Client: A tyrosine on the target, an NTR domain-containing protein, is ringed by heavy-chain residues of my antibody Fv. I want to understand the site around it.

The target is: MFPSPVLAGTVITTVTRGGSLHATVSIINIYKEGNLAIQQAGKNMSAKVIVVCKQCPLLRRGLNYIIMGQVGEDGRGKIMPNSFIMMFKTKNQKLLNVLKNKQC

The starting design is: VH: QVQLVQSGAEVKKPGASVKVSCKGSGYNFGLHAMHWVRQAPGQRLEWIGEILAGIGLKKYNQKFKGRVTLTVDISASTAYMELSSLRSEDTAVYYCARRLRGSLSMAAEIWGQGTLVTVSS VL: DVVMTQSPLSLPVTPGEPASISCRSSQSLVNRYSFIRLNWYLQKPGQSPQLLIYGASNRASGVPDRFSGSGSGTDFTLKISRVEAEDVGVYYCMQNLHEPYTFGQGTKVEIK

This is the structural model for those sequences.
């Protein structure tokens, strides 16, 4: 079961504020949009994502992910303990799939 | 350079199944959606479905749900479309196509060369 | 399903002259970000479809500027300002907002 949204992207920045990780994700593909707010500068698109707990899956800067999370009332993506995150590396087509949504 | 290379033409009898492969290269296969589209002789293009390769999340045209299965092999960067219970009306060229990167238009930009599937008795 | 209706279905043209193809959808093709999910493809004889226009008006990479697209909502137009011999083939409009995604009937463009 995949709650909206479903996107693939590269984590560009991360900042820890108030115990939450705030990430900007450069969008490669949106499979399901949901109510996600998209920031657009020309053809470059990004979304803000917040990891709302210390035990949630960690997003690391510079890495590619498929993210299935929730959308907050402000349009930011939310990574919850049950969110699905899968990391991909661009230089290795036989990627290690990392499922981190069970621990937040 | 992004490329999609499909398996060769197939001839099938009614009631059989066919599995068409589509190998992607030159991009991160798991981060992109792959469409499947067909074209019967002299007819318009018809969308079959799409799959988000990295996690196998699928959408099907309901016309084909129950007969079509979309799968991927991430390690081989290959998508598959399997169509079962073939009928003569399924004779068509089958295409895979990848979405345009980074656009909210989500248009299919890169197309495979097509695979002719002929269903005849 | 969203019905895509093209006009004309056959378009004989003289090289150097303009050509225009109409596409109408049975539902609006504007998404929540105000992007238009209407695309144009050319399928030359014996070839795979190639993307010409995405988002109603954006030329795909490598597409000559004699091709232009316009329209919003339900009514869309592809124009070729000066038709060349290499432009022959079948042109399809396609919507990718409402599942299932659907194509128009095609417009066969050929030299008179």
């Amino acid at each position: 079961m995949f709650p909206s949204p479903v996107l693939a992207g590269t984590v560009i920045t991360t900042v820890t504020r108030g115990g939450s990780l705030h990430a900007t994700v450069s969008i490669i593909n949106i499979y399901k949009e949901g109510n996600l707010a998209i920031q657009q500068a020309g053809k470059n698109m990004s979304a803000k994502v917040i990891v709302v707990c210390k035990q949630c899956p960690l997003l690391r800067r510079g890495l590619n992910y498929i993210i299935m999370g929730q959308v907050g009332e402000d349009g930011r993506g939310k990574i919850m303990p049950n969110s699905f995150i899968m990391m991909f590396k661009t230089k290795n087509q036989k990627l290690l799939n990392v499922l981190k949504n069970k621990q937040c | 350079q992004v490329q999609l290379v499909q398996s060769g033409a197939e001839v099938k009898k009614p009631g059989a199944s066919v599995k068409v492969s589509c190998k992607g290269s030159g991009y991160n296969f798991g981060l992109h959606a792959m469409h499947w589209v067909r074209q019967a002789p002299g007819q318009r293009l018809e969308w079959i479905g799409e799959i988000l390769a990295g996690i196998g999340l699928k959408k099907y045209n309901q016309k084909f749900k129950g007969r079509v299965t979309l799968t991927v092999d991430i390690s081989a960067s290959t998508a598959y479309m399997e169509l079962s219970s073939l009928r003569s009306e399924d004779t068509a060229v089958y295409y895979c196509a990848r979405r345009l990167r980074g656009s909210l238009s989500m248009a299919a930009e890169i197309w495979g060369q097509g695979t002719l599937v002929t269903v005849s008795s | 399903d969203v019905v895509m209706t093209q006009s004309p279905l056959s378009l004989p043209v003289t090289p150097g002259e303009p050509a225009s193809i109409s596409c109408r959808s049975s539902q609006s093709l504007v998404n929540r970000y105000s992007f238009i999910r209407l695309n144009w493809y050319l399928q030359k004889p014996g070839q795979s479809p190639q993307l010409l226009i995405y988002g109603a008006s954006n030329r795909a990479s490598g597409v000559p500027d004699r091709f232009s697209g316009s329209g919003s909502g339900t009514d869309f137009t592809l124009k070729i300002s000066r038709v060349e011999a290499e432009d022959v083939g079948v042109y399809y409009c396609m919507q990718n907002l409402h599942e299932p995604y659907t194509f128009g009937q095609g417009t066969k463009v050929e030299i008179k």

Consultant: That is target Tyr31, with each chain numbered sequentially rather than by an antibody scheme. Nearby, the heavy chain covers a hydrophobic patch including target Ile28, Ile66 and Phe88, while the light chain meets the loop bearing target Glu33. All structures here are computed, and the outcomes come from scoring their interfaces, not from measurement.

Client: How does the round with heavy Y27A+H32Y, in CDR-H1, fare?

Consultant: It scores below the start, our baseline. Heavy Tyr27 has a backbone hydrogen bond to target Gln93, and heavy His32 rests against target Ile28. The variant cannot be placed reliably, so neither edit can be singled out.

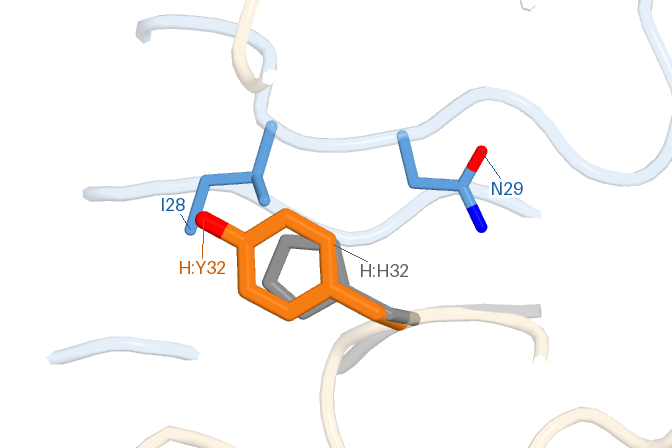
Heavy H32Y is shown with the old side chain gray, the new one orange, and target Ile28 and Asn29 blue. Here and below, any dashes link polar atoms that lie close in one sampled model; the discussion ignores those that don't recur across predictions.

Client: And heavy L52T+K59Y, in CDR-H2?

Consultant: That pair comes out behind. Heavy Leu52 touches target Tyr31 and Ile66, and heavy Lys59 hydrogen-bonds to that tyrosine's backbone. The edits may loosen this hold, though the new pose is uncertain.

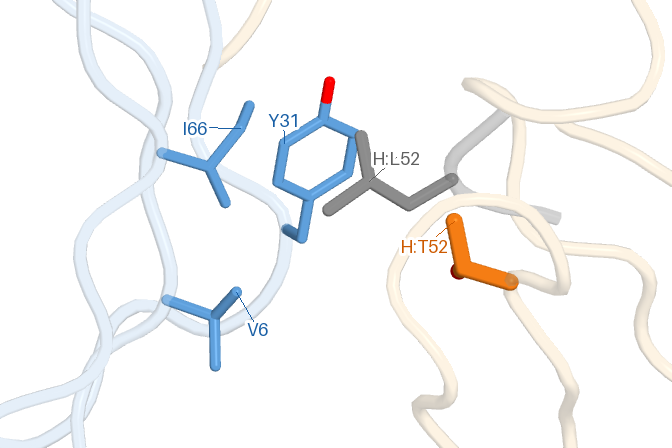
Heavy L52T is shown with target Val6, Tyr31 and Ile66.

Client: What about heavy G30N+I51L?

Consultant: It is inferior by the score. Heavy Gly30 only grazes target Ile66 and Phe88, as heavy Ile51 does target Tyr31. With no dependable pose for the variant, these faint contacts leave the result unexplained.

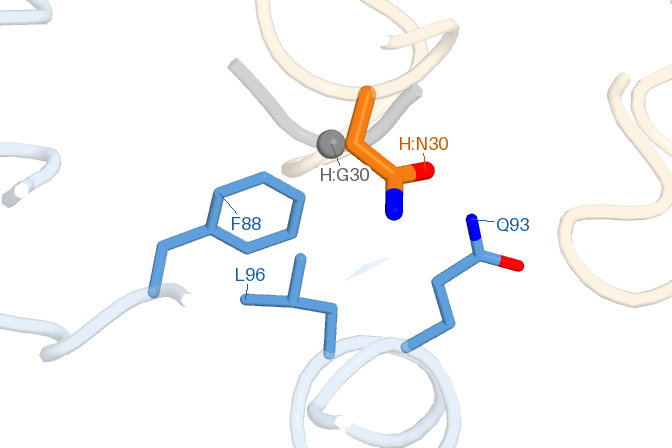
Heavy G30N appears with target Phe88, Gln93 and Leu96.

Client: Heavy R99S, in CDR-H3?

Consultant: It scores below the baseline. Heavy Arg99 hydrogen-bonds to target Asn29 and the backbone of target Ile30. Serine is probably too short to do likewise, but the model settles on no clear arrangement.

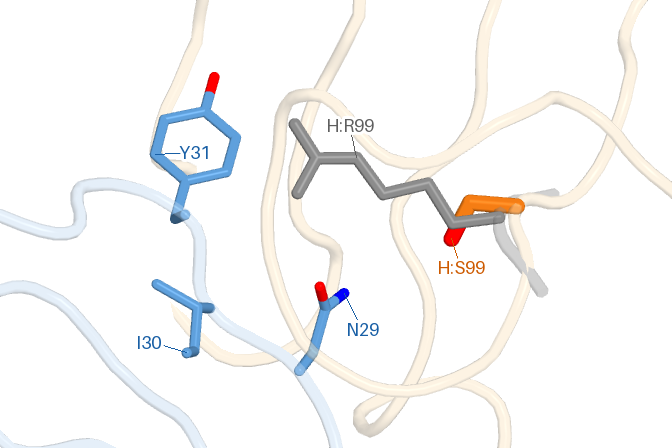
Heavy R99S is laid onto the earlier pose beside target Asn29, Ile30 and Tyr31.

Client: And heavy R101V, in the same loop?

Consultant: It scores about level, so the baseline stays. Valine leans on target Ile28 as arginine does, suggesting that this contact needs no charge. Heavy His32 loses touch with target Ile28, and heavy Leu52 with target Ile66.

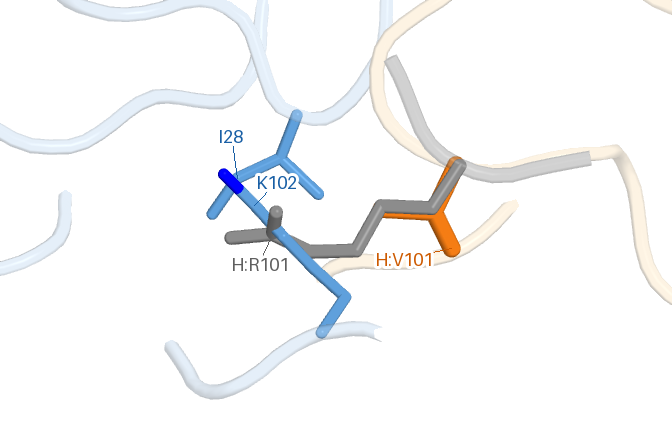
Heavy R101V is drawn with target Ile28 and Lys102.

Client: What does heavy A33S+L52F do?

Consultant: It comes out far ahead in the prediction and becomes the baseline. Heavy Ser33 trades alanine's contact with target Tyr31 for a hydrogen bond to target Asn29. Heavy Phe52 keeps target Tyr31 and Ile66 and also reaches Val6, Leu7 and Ala8, while neighbouring contacts with the tyrosine rearrange. A hydroxyl plausibly suits the amide, and a broad ring the hydrophobic surface, but the credit cannot be divided.

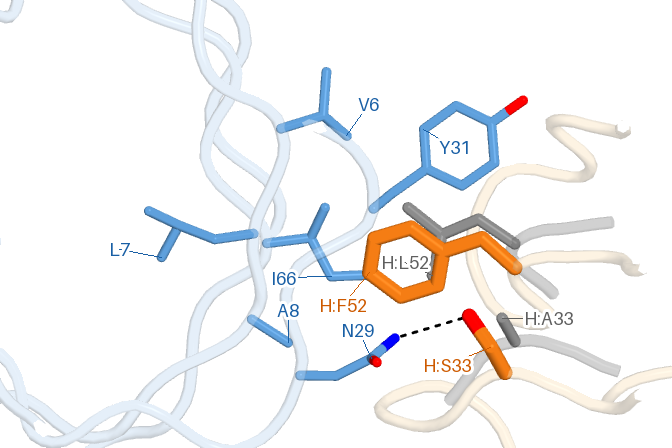
Heavy A33S+L52F is shown with target Val6, Leu7, Ala8, Asn29, Tyr31 and Ile66.

Client: How about heavy G30A+A107Q?

Consultant: This is superior by the score and is carried forward. The added methyl of heavy Ala30 meets target Phe88, while heavy position 107, in CDR-H3, has no lasting contact before or after. Elsewhere, heavy Glu50 regains target Tyr31, and heavy Arg99 loses its bonds to target Asn29 and Ile30. Either edit could be responsible.

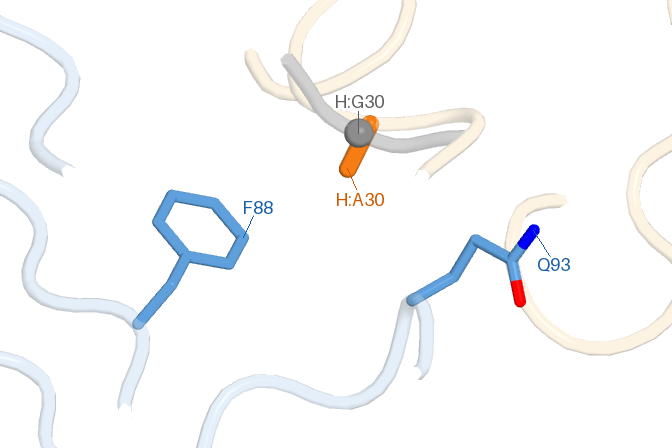
Heavy G30A appears with target Phe88 and Gln93.

Client: Heavy L31Y+K58I?

Consultant: It falls far behind. Heavy Leu31 nestles among target Ala8, Ile28, Asn64, Ile66 and Phe88, and heavy Lys58 has a backbone hydrogen bond to target Tyr31. Tyrosine may be too bulky for leucine's niche, although there is no trustworthy pose to check.

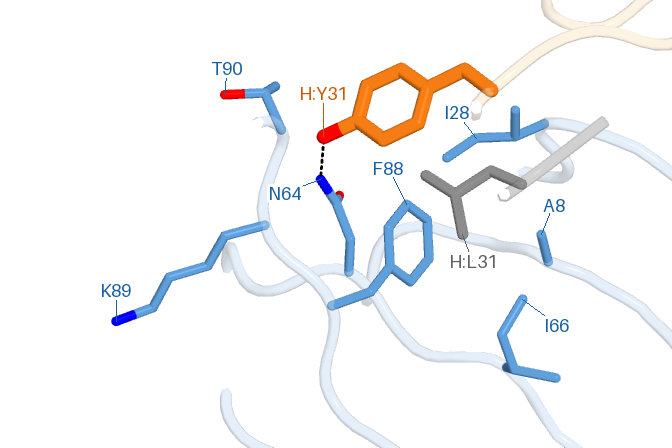
Heavy L31Y is drawn with target residues including Ala8, Ile28, Asn64, Ile66 and Phe88.

Client: What happens with heavy G54K+R99L?

Consultant: It scores far below the baseline. Heavy Gly54, in CDR-H2, just brushes target Ile66 and Met86; lysine presses against both and target Phe88, which heavy Ala30 no longer contacts. Heavy Leu99 gives up the bond arginine now makes to target Ile28's backbone. A charge on a hydrophobic patch could be costly.

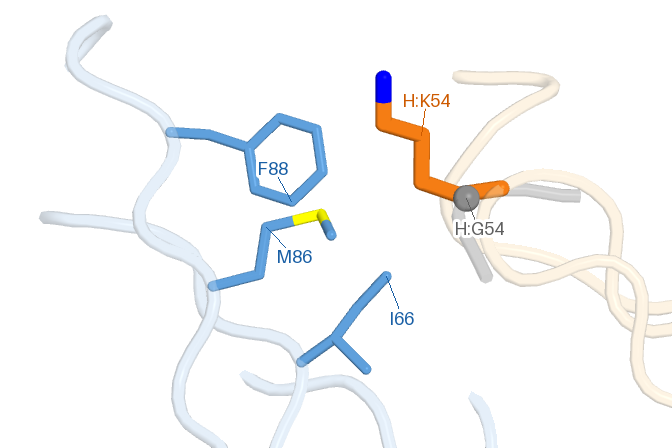
Heavy G54K is shown with target Ile66, Met86 and Phe88.

Client: And heavy R99L alone?

Consultant: It scores above the baseline and replaces it, which implicates G54K in the previous round. Leucine drops the bond to target Ile28 and makes no stable contact, but heavy Ser103 gains hydrogen bonds to the backbone of target Ile27 and Met45. Perhaps leucine supports a loop shape that serine, tried on an earlier baseline, cannot; lost arginine bonds alone seem not to explain that earlier result.

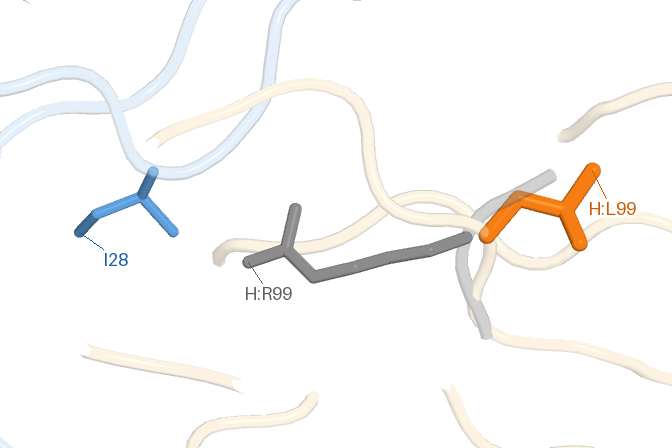
Heavy R99L appears with target Ile28.

Client: What of heavy A30G + light N31R?

Consultant: The pair comes out ahead and is kept. In CDR-L1, light Asn31 hardly reaches target Glu33, whereas arginine forms a salt bridge with it, contacts target Asn35 and hydrogen-bonds to the backbone of target Gly34 and Leu36. Restoring heavy Gly30 gives up most contact with target Phe88. A long cation suits this acidic loop and is the likelier cause, though it is not tested alone.

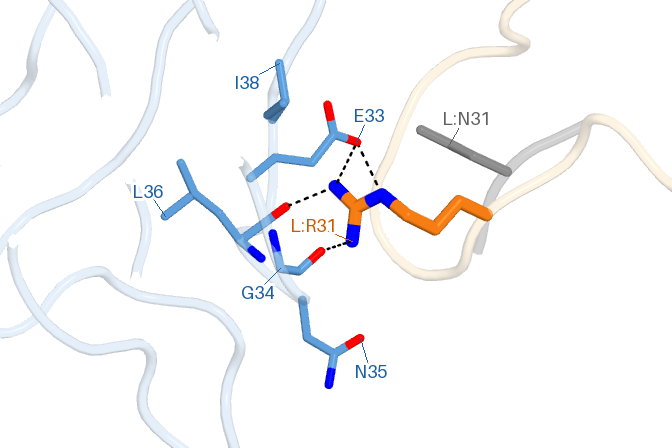
Light N31R is drawn with target Glu33, Gly34, Asn35, Leu36 and Ile38.

Client: Heavy E50Y+G102W?

Consultant: By the score, it is far inferior. Heavy Tyr50 touches target Tyr31, as glutamate does. Heavy Gly102 only skims the target, while tryptophan lies against target Ile27, Asn29, Ile30, Glu33, Ile38 and Met45. Meanwhile, CDR-H2 loses contacts with target Val6, Phe84 and the Tyr31 backbone, so the added bulk may shift the binder.

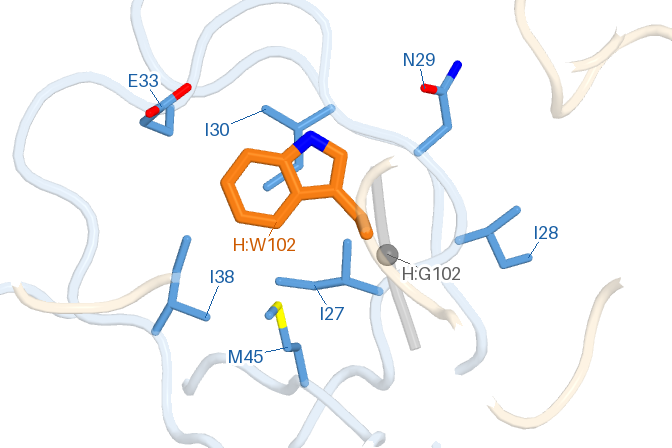
Heavy G102W is shown with target residues including Ile27, Asn29, Ile30, Glu33, Ile38 and Met45.

Client: How does heavy S103W do?

Consultant: It comes out behind. Heavy Ser103 hydrogen-bonds to target Ser26 and the backbone of target Ile27 and Met45; tryptophan merely brushes target Lys43, Asn44 and Met45. Heavy Arg101 and Leu104 also lose backbone bonds, suggesting that a small polar residue lets CDR-H3 lie close.

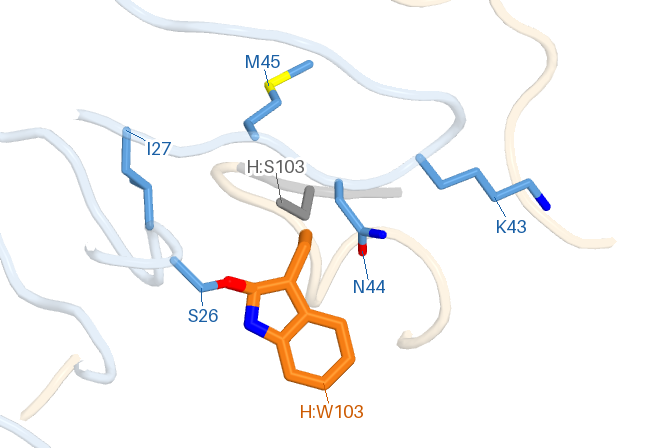
Heavy S103W appears with target Ser26, Ile27, Lys43, Asn44 and Met45.

Client: And heavy S33G + light S61T?

Consultant: That scores far below the baseline. Glycine removes the hydroxyl of heavy Ser33, the partner of target Asn29, while light Ser61, in CDR-L2, has no persistent target contact. I suspect the heavy edit, but the edits are paired and the pose is unresolved.

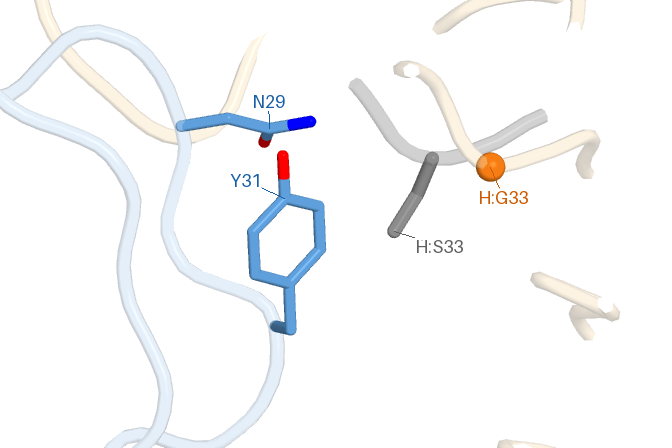
Heavy S33G is drawn with target Asn29 and Tyr31.

Client: What about heavy L31W+Q107Y?

Consultant: The prediction puts it far behind. Heavy Trp31 keeps target Ile28, Asn64 and Phe88 but loses Ala8. Heavy Gln107 by now hydrogen-bonds to target Ile28's backbone, whereas tyrosine only rests against that residue. Heavy Arg101 and Ser103 lose bonds too. Either ring may crowd the site.

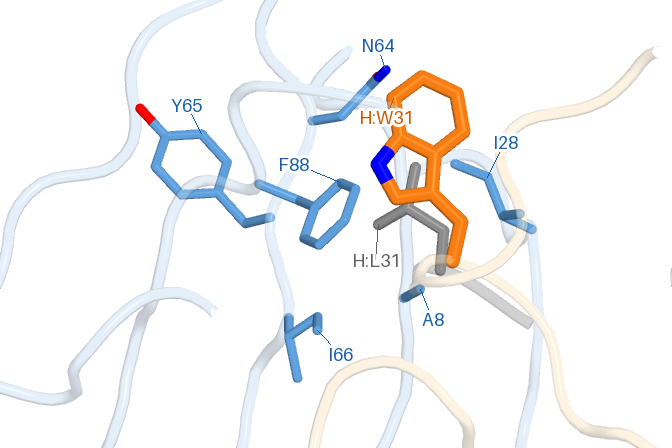
Heavy L31W is shown with target Ala8, Ile28, Asn64, Tyr65, Ile66 and Phe88.

Client: Which design ranks highest overall?

Consultant: The one carrying heavy A33S+L52F+R99L+A107Q and light N31R. It scores far above the start, and its interface is predicted with confidence.

Its sequence is: VH: QVQLVQSGAEVKKPGASVKVSCKGSGYNFGLHSMHWVRQAPGQRLEWIGEIFAGIGLKKYNQKFKGRVTLTVDISASTAYMELSSLRSEDTAVYYCARLLRGSLSMQAEIWGQGTLVTVSS VL: DVVMTQSPLSLPVTPGEPASISCRSSQSLVRRYSFIRLNWYLQKPGQSPQLLIYGASNRASGVPDRFSGSGSGTDFTLKISRVEAEDVGVYYCMQNLHEPYTFGQGTKVEIK

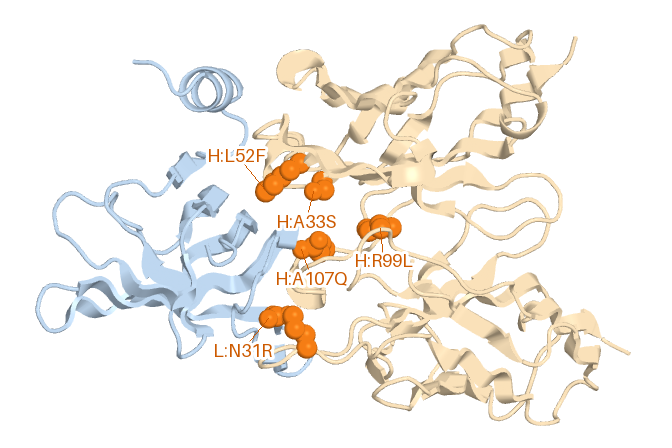
The whole final complex shows the target pale blue and the binder pale orange, with side chains that differ from the start as orange spheres.

Client: So what does this target want from a binder?

Consultant: The predictions favor hydrophobic side chains of matched size on the strands: heavy Leu31 by target Ile28 and Phe88, and heavy Phe52 by target Tyr31 and Ile66. They favor small hydroxyl residues at heavy 33, for target Asn29, and heavy 103, for target Ser26 and the neighbouring backbone. Heavy Gln107 adds a backbone bond, and heavy Leu99 seems to help indirectly. Light Arg31 and Arg37 supply positive charge for target Glu33.

They disfavor lysine at heavy 54 and tryptophan at heavy 103. On the less direct evidence of paired edits, they also argue against large aromatics at heavy 31 and 102, and glycine at heavy 33.